Scientist: The target is the DUF6966 domain-containing protein from Gammaproteobacteria, and the binder is an 83-residue miniprotein.

Target sequence: MKTLIQLLMTCEALLRSVGETFWADKIQAVLKRGGNSLDLYLLEEILSWYGGMGSFNDLMISEYNDHLVEGKDEEKLNNDLNRLRNEIYQEAVRLKRA

Starting binder sequence: SLLEGMAAAARRARERYGPSLDPLVEKADRLLPVLDELGSDRLEQMLATIVENEAQRTIKDPEVLAEIKAEFDRAVAEHEARS

The two are predicted to dock like this:
Amino acid sequence: MKTLIQLLMTCEALLRSVGETFWADKIQAVLKRGGNSLDLYLLEEILSWYGGMGSFNDLMISEYNDHLVEGKDEEKLNNDLNRLRNEIYQEAVRLKRA
Amino acid sequence: SLLEGMAAAARRARERYGPSLDPLVEKADRLLPVLDELGSDRLEQMLATIVENEAQRTIKDPEVLAEIKAEFDRAVAEHEARS
């Protein structure tokens, strides 16, 4: 299993590569504040991203969402994003309970 | 349509809270003709989700955001009840 920090870094890179700067910047801010470990405050912030419609949990990569998808496989990108955010959620919950 | 309901909610929010919500209204209005041209329920749900993504990016006040999300929830619920 990749560490939560590795998952966040991978997810930020994916989002930035398609121009989703709003969420990429939110991830980057957590990474910068946490350094090499994430405290409970940062874990709670990450988990807060999964509440409600329009949140990180239902973000879609699409040309209609102003993403830079020319020449890219949108279905694969969205599958990758889905996998990453599920793993981020599971790891954040695990660390919060640990 | 679901997207028409969401566009109306965005316009009401813009009227109440001011021009900082222009990006949300513009997104919703820009996507309505896409729905008219392509016309599927899956596409409409995808476009509705994209409008919700824009609300999250645009609205900074968490109480305002929660209000708008609740209005969007009602539009989704009304659409699902008809389908």
């Amino acid at each position: 299993m990749k560490t939560l920090i590795q998952l966040l870094m991978t997810c930020e890179a994916l989002l930035r590569s398609v121009g989703e700067t709003f969420w990429a910047d939110k991830i980057q801010a957590v990474l910068k504040r946490g350094g090499n470990s994430l405290d409970l405050y940062l874990l709670e912030e990450i988990l807060s991203w999964y509440g409600g419609m329009g949140s990180f949990n239902d973000l879609m990569i699409s040309e209609y969402n102003d993403h830079l998808v020319e020449g890219k496989d949108e279905e694969k990108l969205n599958n990758d994003l889905n996998r990453l955010r599920n793993e981020i959620y599971q790891e954040a919950v695990r660390l919060k309970r640990a | 349509s679901l997207l028409e309901g969401m566009a109306a909610a965005a316009r009401r929010a813009r009227e109440r809270y001011g021009p900082s919500l222009d990006p949300l209204v513009e997104k919703a209005d820009r996507l309505l003709p896409v729905l008219d041209e392509l016309g599927s329920d899956r596409l409409e749900q995808m476009l509705a989700t994209i409008v919700e993504n824009e609300a999250q990016r645009t609205i900074k006040d968490p109480e305002v955001l929660a209000e708008i999300k609740a209005e969007f929830d009602r539009a989704v619920a009304e659409h699902e009840a008809r389908s």

Both the complexes and the verdicts on binding here are computed: each design is judged from its predicted structure with the target and how favorable that interface looks, not from a measurement.

First candidate, then: Gly39 to Pro, in a loop of the binder. True or false: this variant is predicted to bind the target less tightly than the starting design does?

Colleague: False; it is predicted to bind more tightly. The contacts don't show why, because neither the old glycine nor the new proline has a steady contact with the target. Proline is more rigid than glycine, so it may help by stiffening the loop, but that is only an inference. Pro39 is carried forward into the working design.

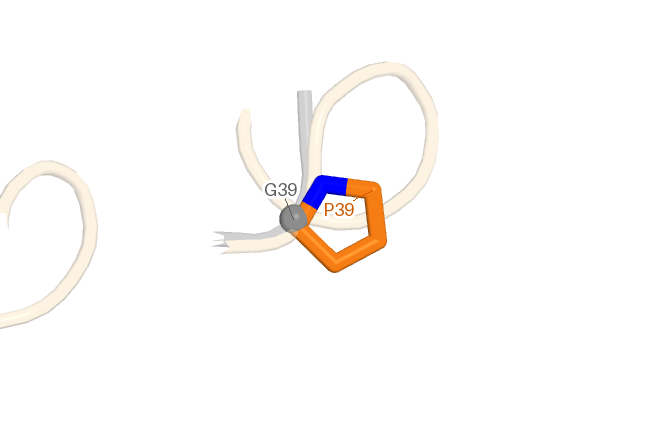
Close-up of Gly39 to Pro, with the old side chain in gray, the new one in orange and target residues in blue, though none is close enough to be drawn. Here and below, any dashes link polar atoms that lie close in one sampled model; some don't hold up in repeat predictions, and the text doesn't count them.

Scientist: The next candidate pairs two substitutions, Glu4 to Arg in the binder's first helix and Met46 to Lys in its third. Do they leave the predicted affinity intact?

Colleague: No, predicted affinity increases. Residue 4 has no steady contact with the target before or after. At position 46, the methionine packed against the target's Met60 and Tyr64. The lysine keeps Met60, gives up Tyr64 and forms a salt bridge with the target's Glu74. The binder's Asn53 also picks up a hydrogen bond to the backbone of the target's Asp58. A positive charge facing Glu74 is a plausible reason for the gain, but the two substitutions came together, so neither can be given the credit. Both stay in the working design.

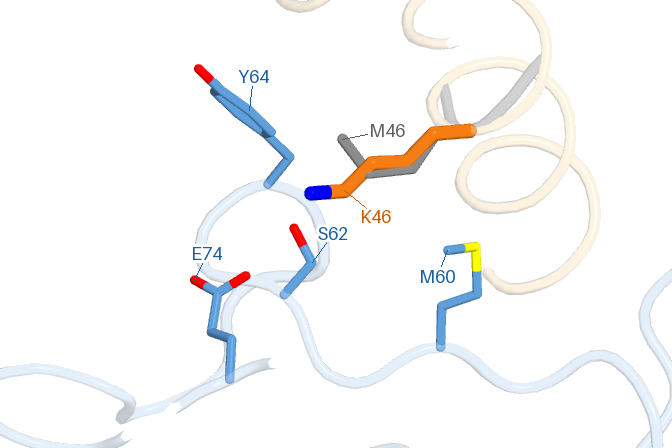
Close-up of Met46 to Lys, with the target's Met60, Ser62, Tyr64 and Glu74 drawn.

Scientist: Now Glu52 to Gly, also in the third helix. Would one expect this variant to have weaker predicted binding than the working design?

Colleague: No; better predicted binding is expected. Glu52 packed against the target's Met53, but it also sat close to the target's Asp58, and both carry negative charge. Gly52 makes only a faint contact with the target's Gly54. Around it, the binder's Met6 and Val76 now pack on Met53, and Asn53 bonds to Asp58's side chain instead of its backbone. In exchange, Lys69 loses its hydrogen bond to the backbone of Met53, and Asp73 loses its packing there. Relief from the repulsion with Asp58 probably contributes. Gly52 joins the working design.

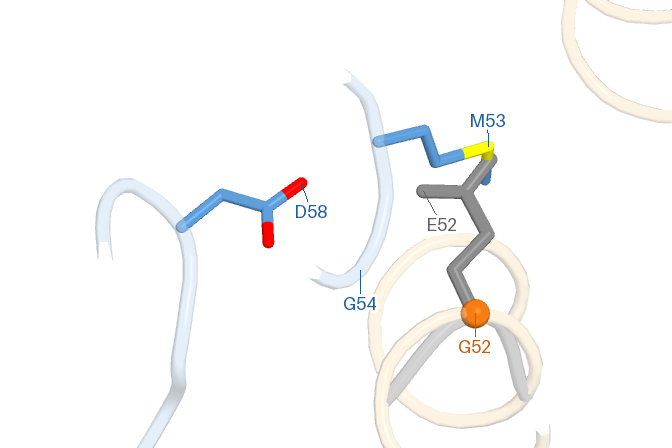
Close-up of Glu52 to Gly, with the target's Met53, Gly54 and Asp58 drawn.

Scientist: Staying on the third helix, take Ile50 to Thr. True or false: it is predicted to bind less tightly than the working design does?

Colleague: True, and by a wide margin in the predictions. The contact list alone would not suggest it. Thr50 still packs on the target's Tyr64 and Asn65, as Ile50 did, and nearby the binder's Lys46 gains contact with Tyr64 and Asn53 with Asn65. The likely difference is in quality: threonine is smaller and more polar than isoleucine, so it offers less greasy surface to the tyrosine ring. Ile50 stays.

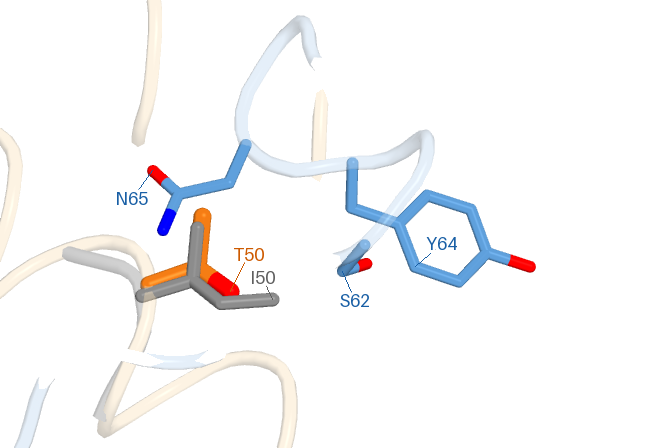
Close-up of Ile50 to Thr, with the target's Ser62, Tyr64 and Asn65 drawn.

Scientist: What about Leu47 to Val, one greasy residue for another on the same helix? Is the predicted affinity left intact?

Colleague: No, predicted affinity drops. Leu47 packs on the target's Tyr64, while Val47 has no steady contact with the target at all. Elsewhere, Lys69 regains its hydrogen bond to the backbone of the target's Met53, but Val76 no longer packs on that residue. Valine is smaller and probably cannot fill the space beside the ring as leucine does. The working design keeps Leu47.

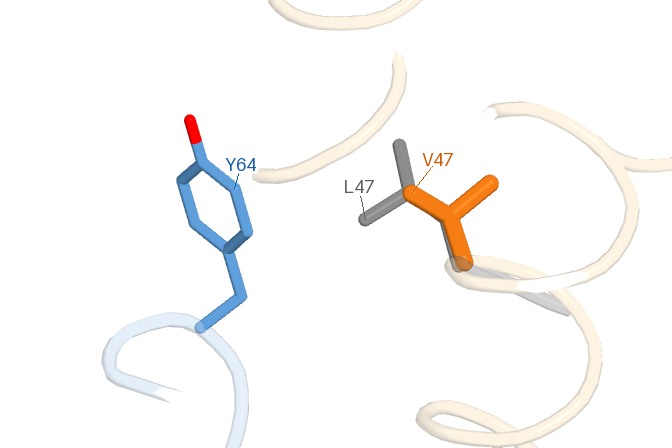
Close-up of Leu47 to Val, with the target's Tyr64 drawn.

Scientist: The next candidate makes two substitutions in the third helix, Thr49 to Ile and Gly52 back to Glu. Would one expect the predicted binding to be weaker than the working design's?

Colleague: Yes, the predicted binding is weaker. Ile49 packs on the target's Asp58 and Met60, just as Thr49 did. Glu52 packs on the target's Met53 again, and Lys69 recovers its hydrogen bond to that residue's backbone, but Met6 and Val76 both lose their packing on it. Bringing a negative charge back near Asp58 may be part of the cost. Still, the pair was tried together, so the isoleucine cannot be cleared or blamed. Neither substitution is kept.

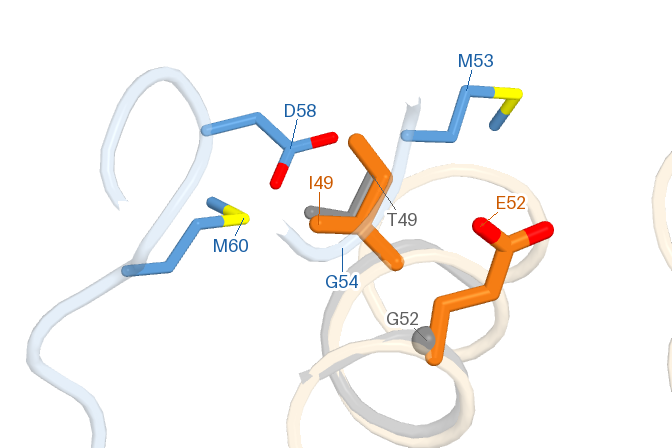
Close-up of Thr49 to Ile and Gly52 to Glu, with the target's Met53, Gly54, Asp58 and Met60 drawn.

Scientist: Another pair on that helix: Leu47 to Arg with Thr49 to Gly. True or false: this variant is predicted to bind less tightly than the working design does?

Colleague: True, and the predicted loss is large. Leu47 gives up its packing on the target's Tyr64, and Arg47 only grazes Met60. Thr49 packed on Asp58 and Met60, whereas Gly49 makes just faint contact with Met53 and Gly54. The binder's Asn53 also loses its hydrogen bonds to Asp58 and to the backbone of Met60, gaining one to the backbone of Gly54. A charged side chain is a poor stand-in for a greasy one beside an aromatic ring, and glycine has no side chain to pack, but the shares cannot be separated. The working design is unchanged.

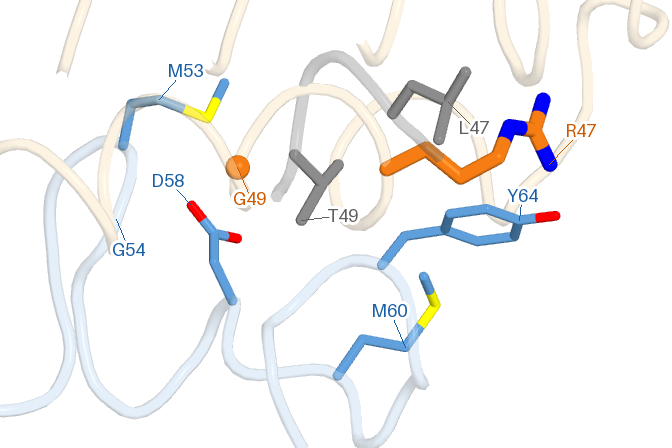
Close-up of Leu47 to Arg and Thr49 to Gly, with the target's Met53, Gly54, Asp58, Met60 and Tyr64 drawn.

Scientist: Moving to the second helix, Val34 to Met. Does that leave the predicted affinity intact?

Colleague: No, predicted affinity drops. Met34 still packs on the target's Tyr64, as Val34 did, and the binder's Ile50 gains contact with Met60. But Leu47 loses its hold on Tyr64. The longer methionine probably crowds leucine away from the shared ring, so a larger greasy side chain is no improvement here. Val34 remains.

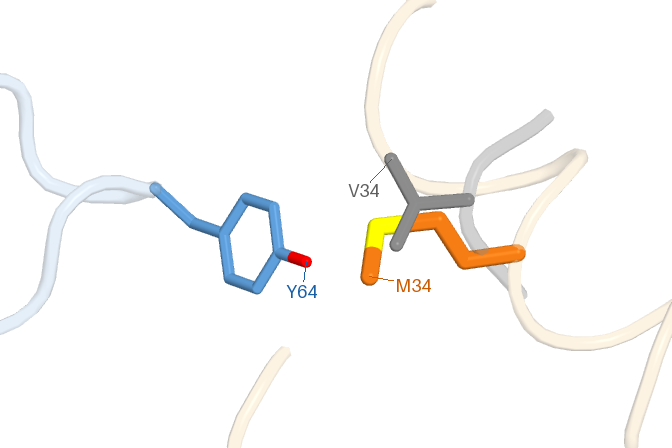
Close-up of Val34 to Met, with the target's Tyr64 drawn.

Scientist: Back on the third helix, Ala48 to Val. Is its predicted binding expected to fall below the working design's?

Colleague: No, the predicted binding is comparable. Both alanine and valine make only slight contact with the target's Met53. Nearby, Lys69 gains a hydrogen bond to the backbone of Met53 while Val76 stops packing on it, and those changes may roughly cancel. With no predicted gain, the working design keeps Ala48.

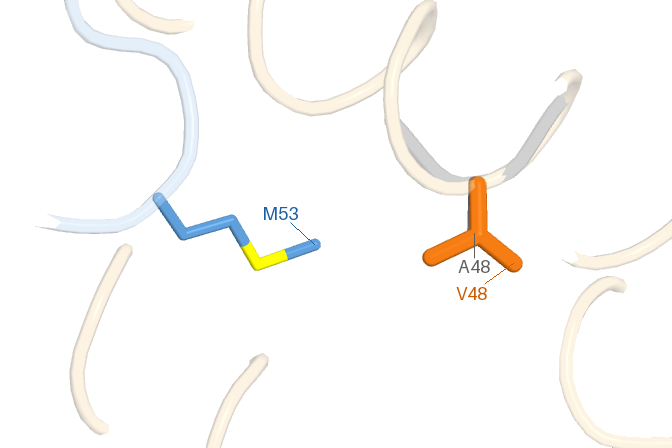
Close-up of Ala48 to Val, with the target's Met53 drawn.

Scientist: Next, Asn53 to Phe, on the same helix. True or false: it is predicted to bind less tightly than the working design does?

Colleague: True, far less tightly by prediction. The model no longer settles on a trustworthy placement of the binder, so there are no new contacts to interpret. What is given up is clear: Asn53 hydrogen-bonds to the target's Asp58 and Asn65 and to the backbone of Met60, and it packs on Leu59. Phenylalanine's side chain cannot form ordinary hydrogen bonds and is much bulkier, which probably explains the collapse. Asn53 stays.

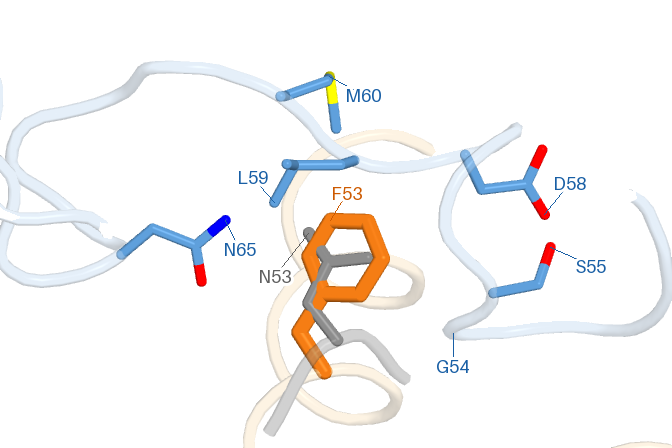
Close-up of Asn53 to Phe, with the target's Gly54, Ser55, Asp58, Leu59, Met60 and Asn65 drawn.

Scientist: On the fourth helix, a candidate combines Lys69 to Tyr and Phe72 to Ile. Is the predicted affinity intact?

Colleague: No, predicted affinity drops, even though the local contacts look richer. Lys69 only brushed the target's Met53, Gly54 and Ser55. Tyr69 packs on Met53 and Gly54 and hydrogen-bonds to the backbone of Met53. Ile72 packs on Met53, where Phe72 made faint contact. Against that, the binder's Met6 loses Met53, and Asn53 loses its hydrogen bond to Asp58. Those losses may outweigh the gains, but the contacts don't settle it, nor do they say which substitution is responsible. Both are dropped.

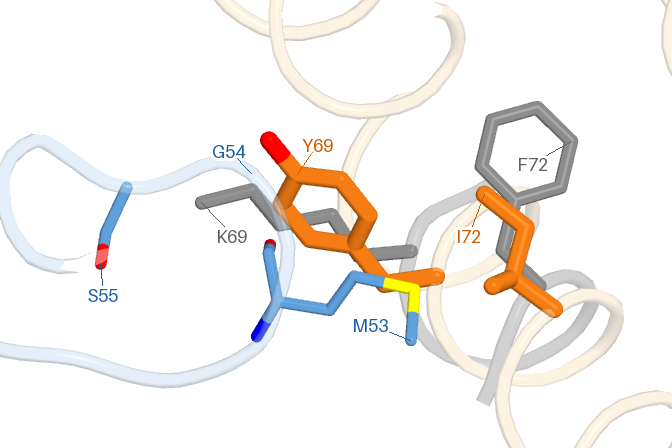
Close-up of Lys69 to Tyr and Phe72 to Ile, with the target's Met53, Gly54 and Ser55 drawn.

Scientist: Consider Gly5 to Asp in the first helix together with Asp73 to Glu in the fourth. Would one expect this pair's predicted binding to be weaker than the working design's?

Colleague: No; the predicted binding is better. Residue 5 has no steady contact with the target in either form. Asp73 barely reached the target's Met53, while Glu73 packs on it and hydrogen-bonds to its backbone. Glutamate keeps the negative charge and is longer, which probably lets it reach. That makes position 73 the more visible change, but the pair was not split, so the credit stays open. Asp5 and Glu73 both enter the working design.

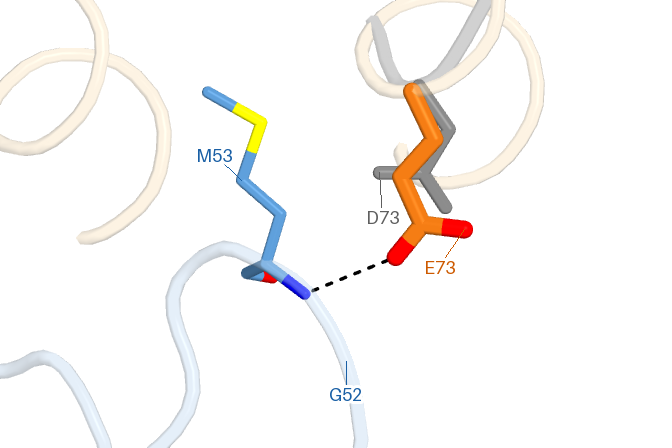
Close-up of Asp73 to Glu, with the target's Gly52 and Met53 drawn.

Scientist: On the second helix, Lys27 to Asn. True or false: this is predicted to bind less tightly than the working design does?

Colleague: True, its predicted binding is weaker. Lys27 forms a salt bridge with the target's Asp66 and a hydrogen bond to the backbone of Tyr64. Asn27 has neither and only grazes Tyr64. Asparagine is shorter and uncharged, so it probably can't replace the lysine's reach or its pairing with Asp66. Lys27 is retained.

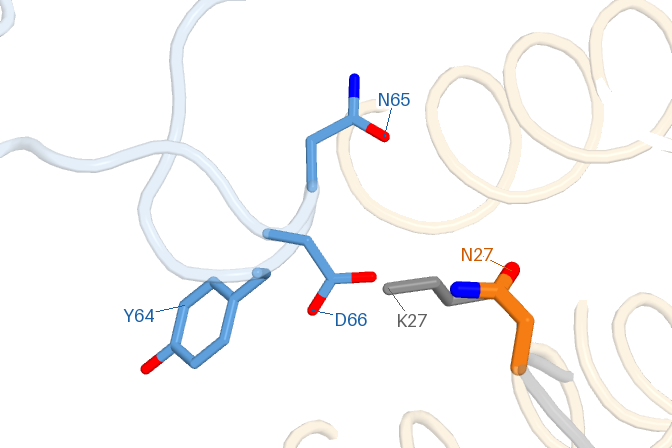
Close-up of Lys27 to Asn, with the target's Tyr64, Asn65 and Asp66 drawn.

Scientist: Another pair: Arg57 to Gln in the third helix and Phe72 to Tyr in the fourth. Does the predicted affinity survive intact?

Colleague: No, it drops sharply in the predictions. Arg57 has a salt bridge with the target's Glu20, a hydrogen bond to Asn65 and packing on Phe22. Gln57 keeps the packing and has a hydrogen bond to Glu20, but loses the salt bridge and the bond to Asn65. Tyr72 packs on the target's Met53 as Phe72 did, and the binder's Gln56 gains contact with Gly54. Losing the positive charge opposite Glu20 is the likelier cause, though the tyrosine came along and its share is unknown. The working design keeps Arg57 and Phe72.

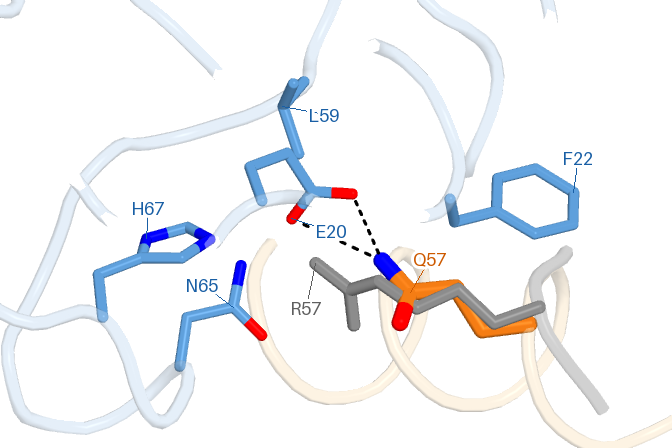
Close-up of Arg57 to Gln, with the target's Glu20, Phe22, Leu59, Asn65 and His67 drawn.

Scientist: Position 48 again, this time Ala48 to Gln. Would one expect its predicted binding to fall short of the working design's?

Colleague: Yes, the predicted binding is weaker. Ala48's slight contact with the target's Met53 disappears. The larger effects are next door: Asn53 loses its hydrogen bond to Asp58, and Glu73 loses both its packing on Met53 and its hydrogen bond to that backbone. Glutamine is longer and more polar than alanine or the tolerated valine, and probably disturbs its neighbors. Ala48 stays.

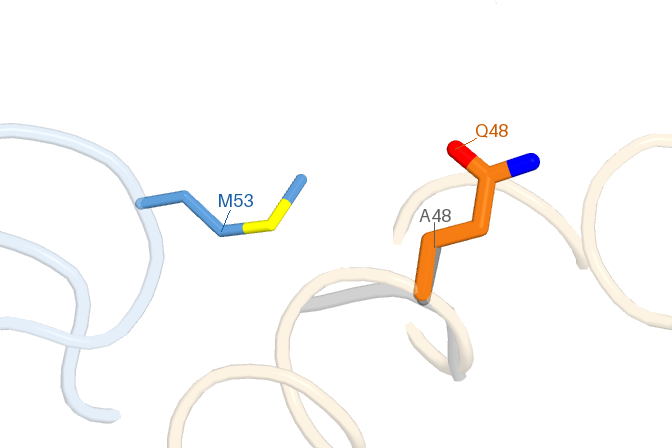
Close-up of Ala48 to Gln, with the target's Met53 drawn.

Scientist: And Leu47 to Ile, which keeps the same number of carbons? True or false: it is predicted to bind less tightly than the working design does?

Colleague: True, the prediction is for a looser hold on the target. Like valine before it, Ile47 has no steady contact with the target, so the packing on Tyr64 is gone. Since isoleucine matches leucine in size and greasiness, the shape of the side chain probably matters here too. Leu47 is kept.

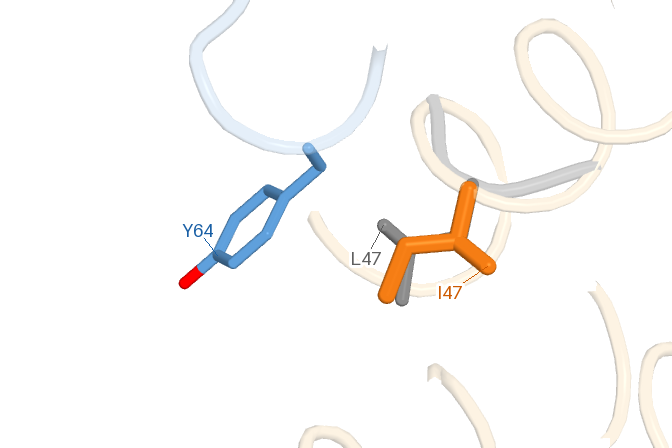
Close-up of Leu47 to Ile, with the target's Tyr64 drawn.

Scientist: A further pair takes Pro39 back to Gly in the loop and changes Glu73 to Arg in the fourth helix. Is the predicted affinity left intact?

Colleague: No, predicted affinity drops. Residue 39 again has no steady contact with the target in either form. Glu73 loses its packing on the target's Met53 and its hydrogen bond to that backbone, and Arg73 only skims the same residue. Arginine is bulkier and reverses the charge, which may be why it fails to replace the glutamate's contacts. Losing the proline could also contribute, and this candidate cannot tell the two apart. Pro39 and Glu73 both stay.

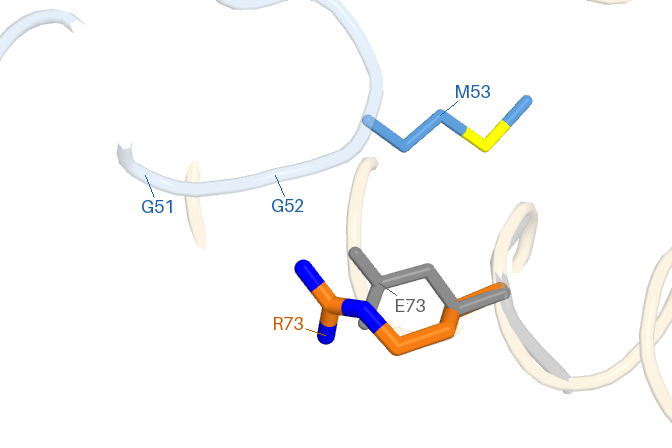
Close-up of Glu73 to Arg, with the target's Gly51, Gly52 and Met53 drawn.

Scientist: Now Lys27 to Met in the second helix with Ala48 to Ser in the third. Would one expect the predicted binding to be weaker than the working design's?

Colleague: No, the predicted binding is comparable, which is a surprise given the contacts. Lys27's salt bridge with the target's Asp66 and its hydrogen bond to the backbone of Tyr64 both vanish, leaving Met27 in faint contact with Tyr64, Asn65 and Asp66. Ser48 touches Met53 as lightly as Ala48 did. Methionine's long, greasy side chain may make up for the lost charge in a way asparagine could not, but the serine might also be compensating. The working design stays as it was.

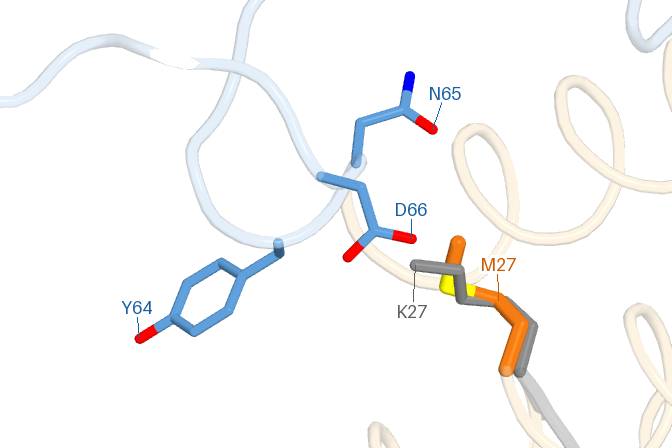
Close-up of Lys27 to Met, with the target's Tyr64, Asn65 and Asp66 drawn.

Scientist: Which design comes out best overall?

Colleague: The one that gained Asp5 and Glu73, and which also carries Arg4, Pro39, Lys46 and Gly52. It is predicted to bind far better than the starting design.

Best binder sequence: SLLRDMAAAARRARERYGPSLDPLVEKADRLLPVLDELPSDRLEQKLATIVGNEAQRTIKDPEVLAEIKAEFERAVAEHEARS

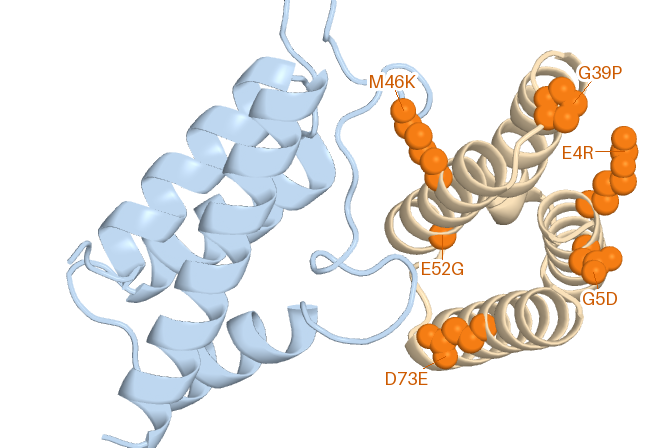
The whole final complex, with the target in pale blue, the binder in pale orange and the side chains that differ from the start as orange spheres.

Scientist: So what does this target want from a binder?

Colleague: The predictions favor a snug greasy patch around the target's Tyr64. Leucine suits position 47: valine and isoleucine each weakened predicted binding, and arginine did so in a pair. Position 50 favors isoleucine over the more polar threonine, and position 34 favors valine over the longer methionine.

Around that patch, polar groups need to match. Asn53 is worth protecting for its hydrogen bonds to Asp58, Asn65 and the backbone of Met60. Position 57 appears to want arginine, facing Glu20, although its glutamine variant came with a second substitution. Position 27 favors lysine over asparagine, yet methionine held level in the predictions when paired with Ser48, so the charge there may not be essential. Lys46 came in with a predicted gain, but alongside Arg4, and its salt bridge with Glu74 is absent from the final model's contacts.

Near the target's Met53, position 48 favors something compact: valine matched alanine in the predictions, while glutamine did worse. Glycine at 52 was predicted to beat glutamate, consistent with keeping negative charge away from Asp58. Glutamate looks useful at 73, though every test there involved a partner. Proline at 39 helped in the predictions without touching the target, a reminder that not every predicted gain comes from a contact.

What the predictions advise avoiding, then, is polar or poorly shaped side chains against Tyr64, bulk in place of Asn53, and negative charge beside Asp58. And a longer contact list is no guarantee: the Tyr69 and Ile72 pair added contacts around Met53, and its predicted affinity still fell.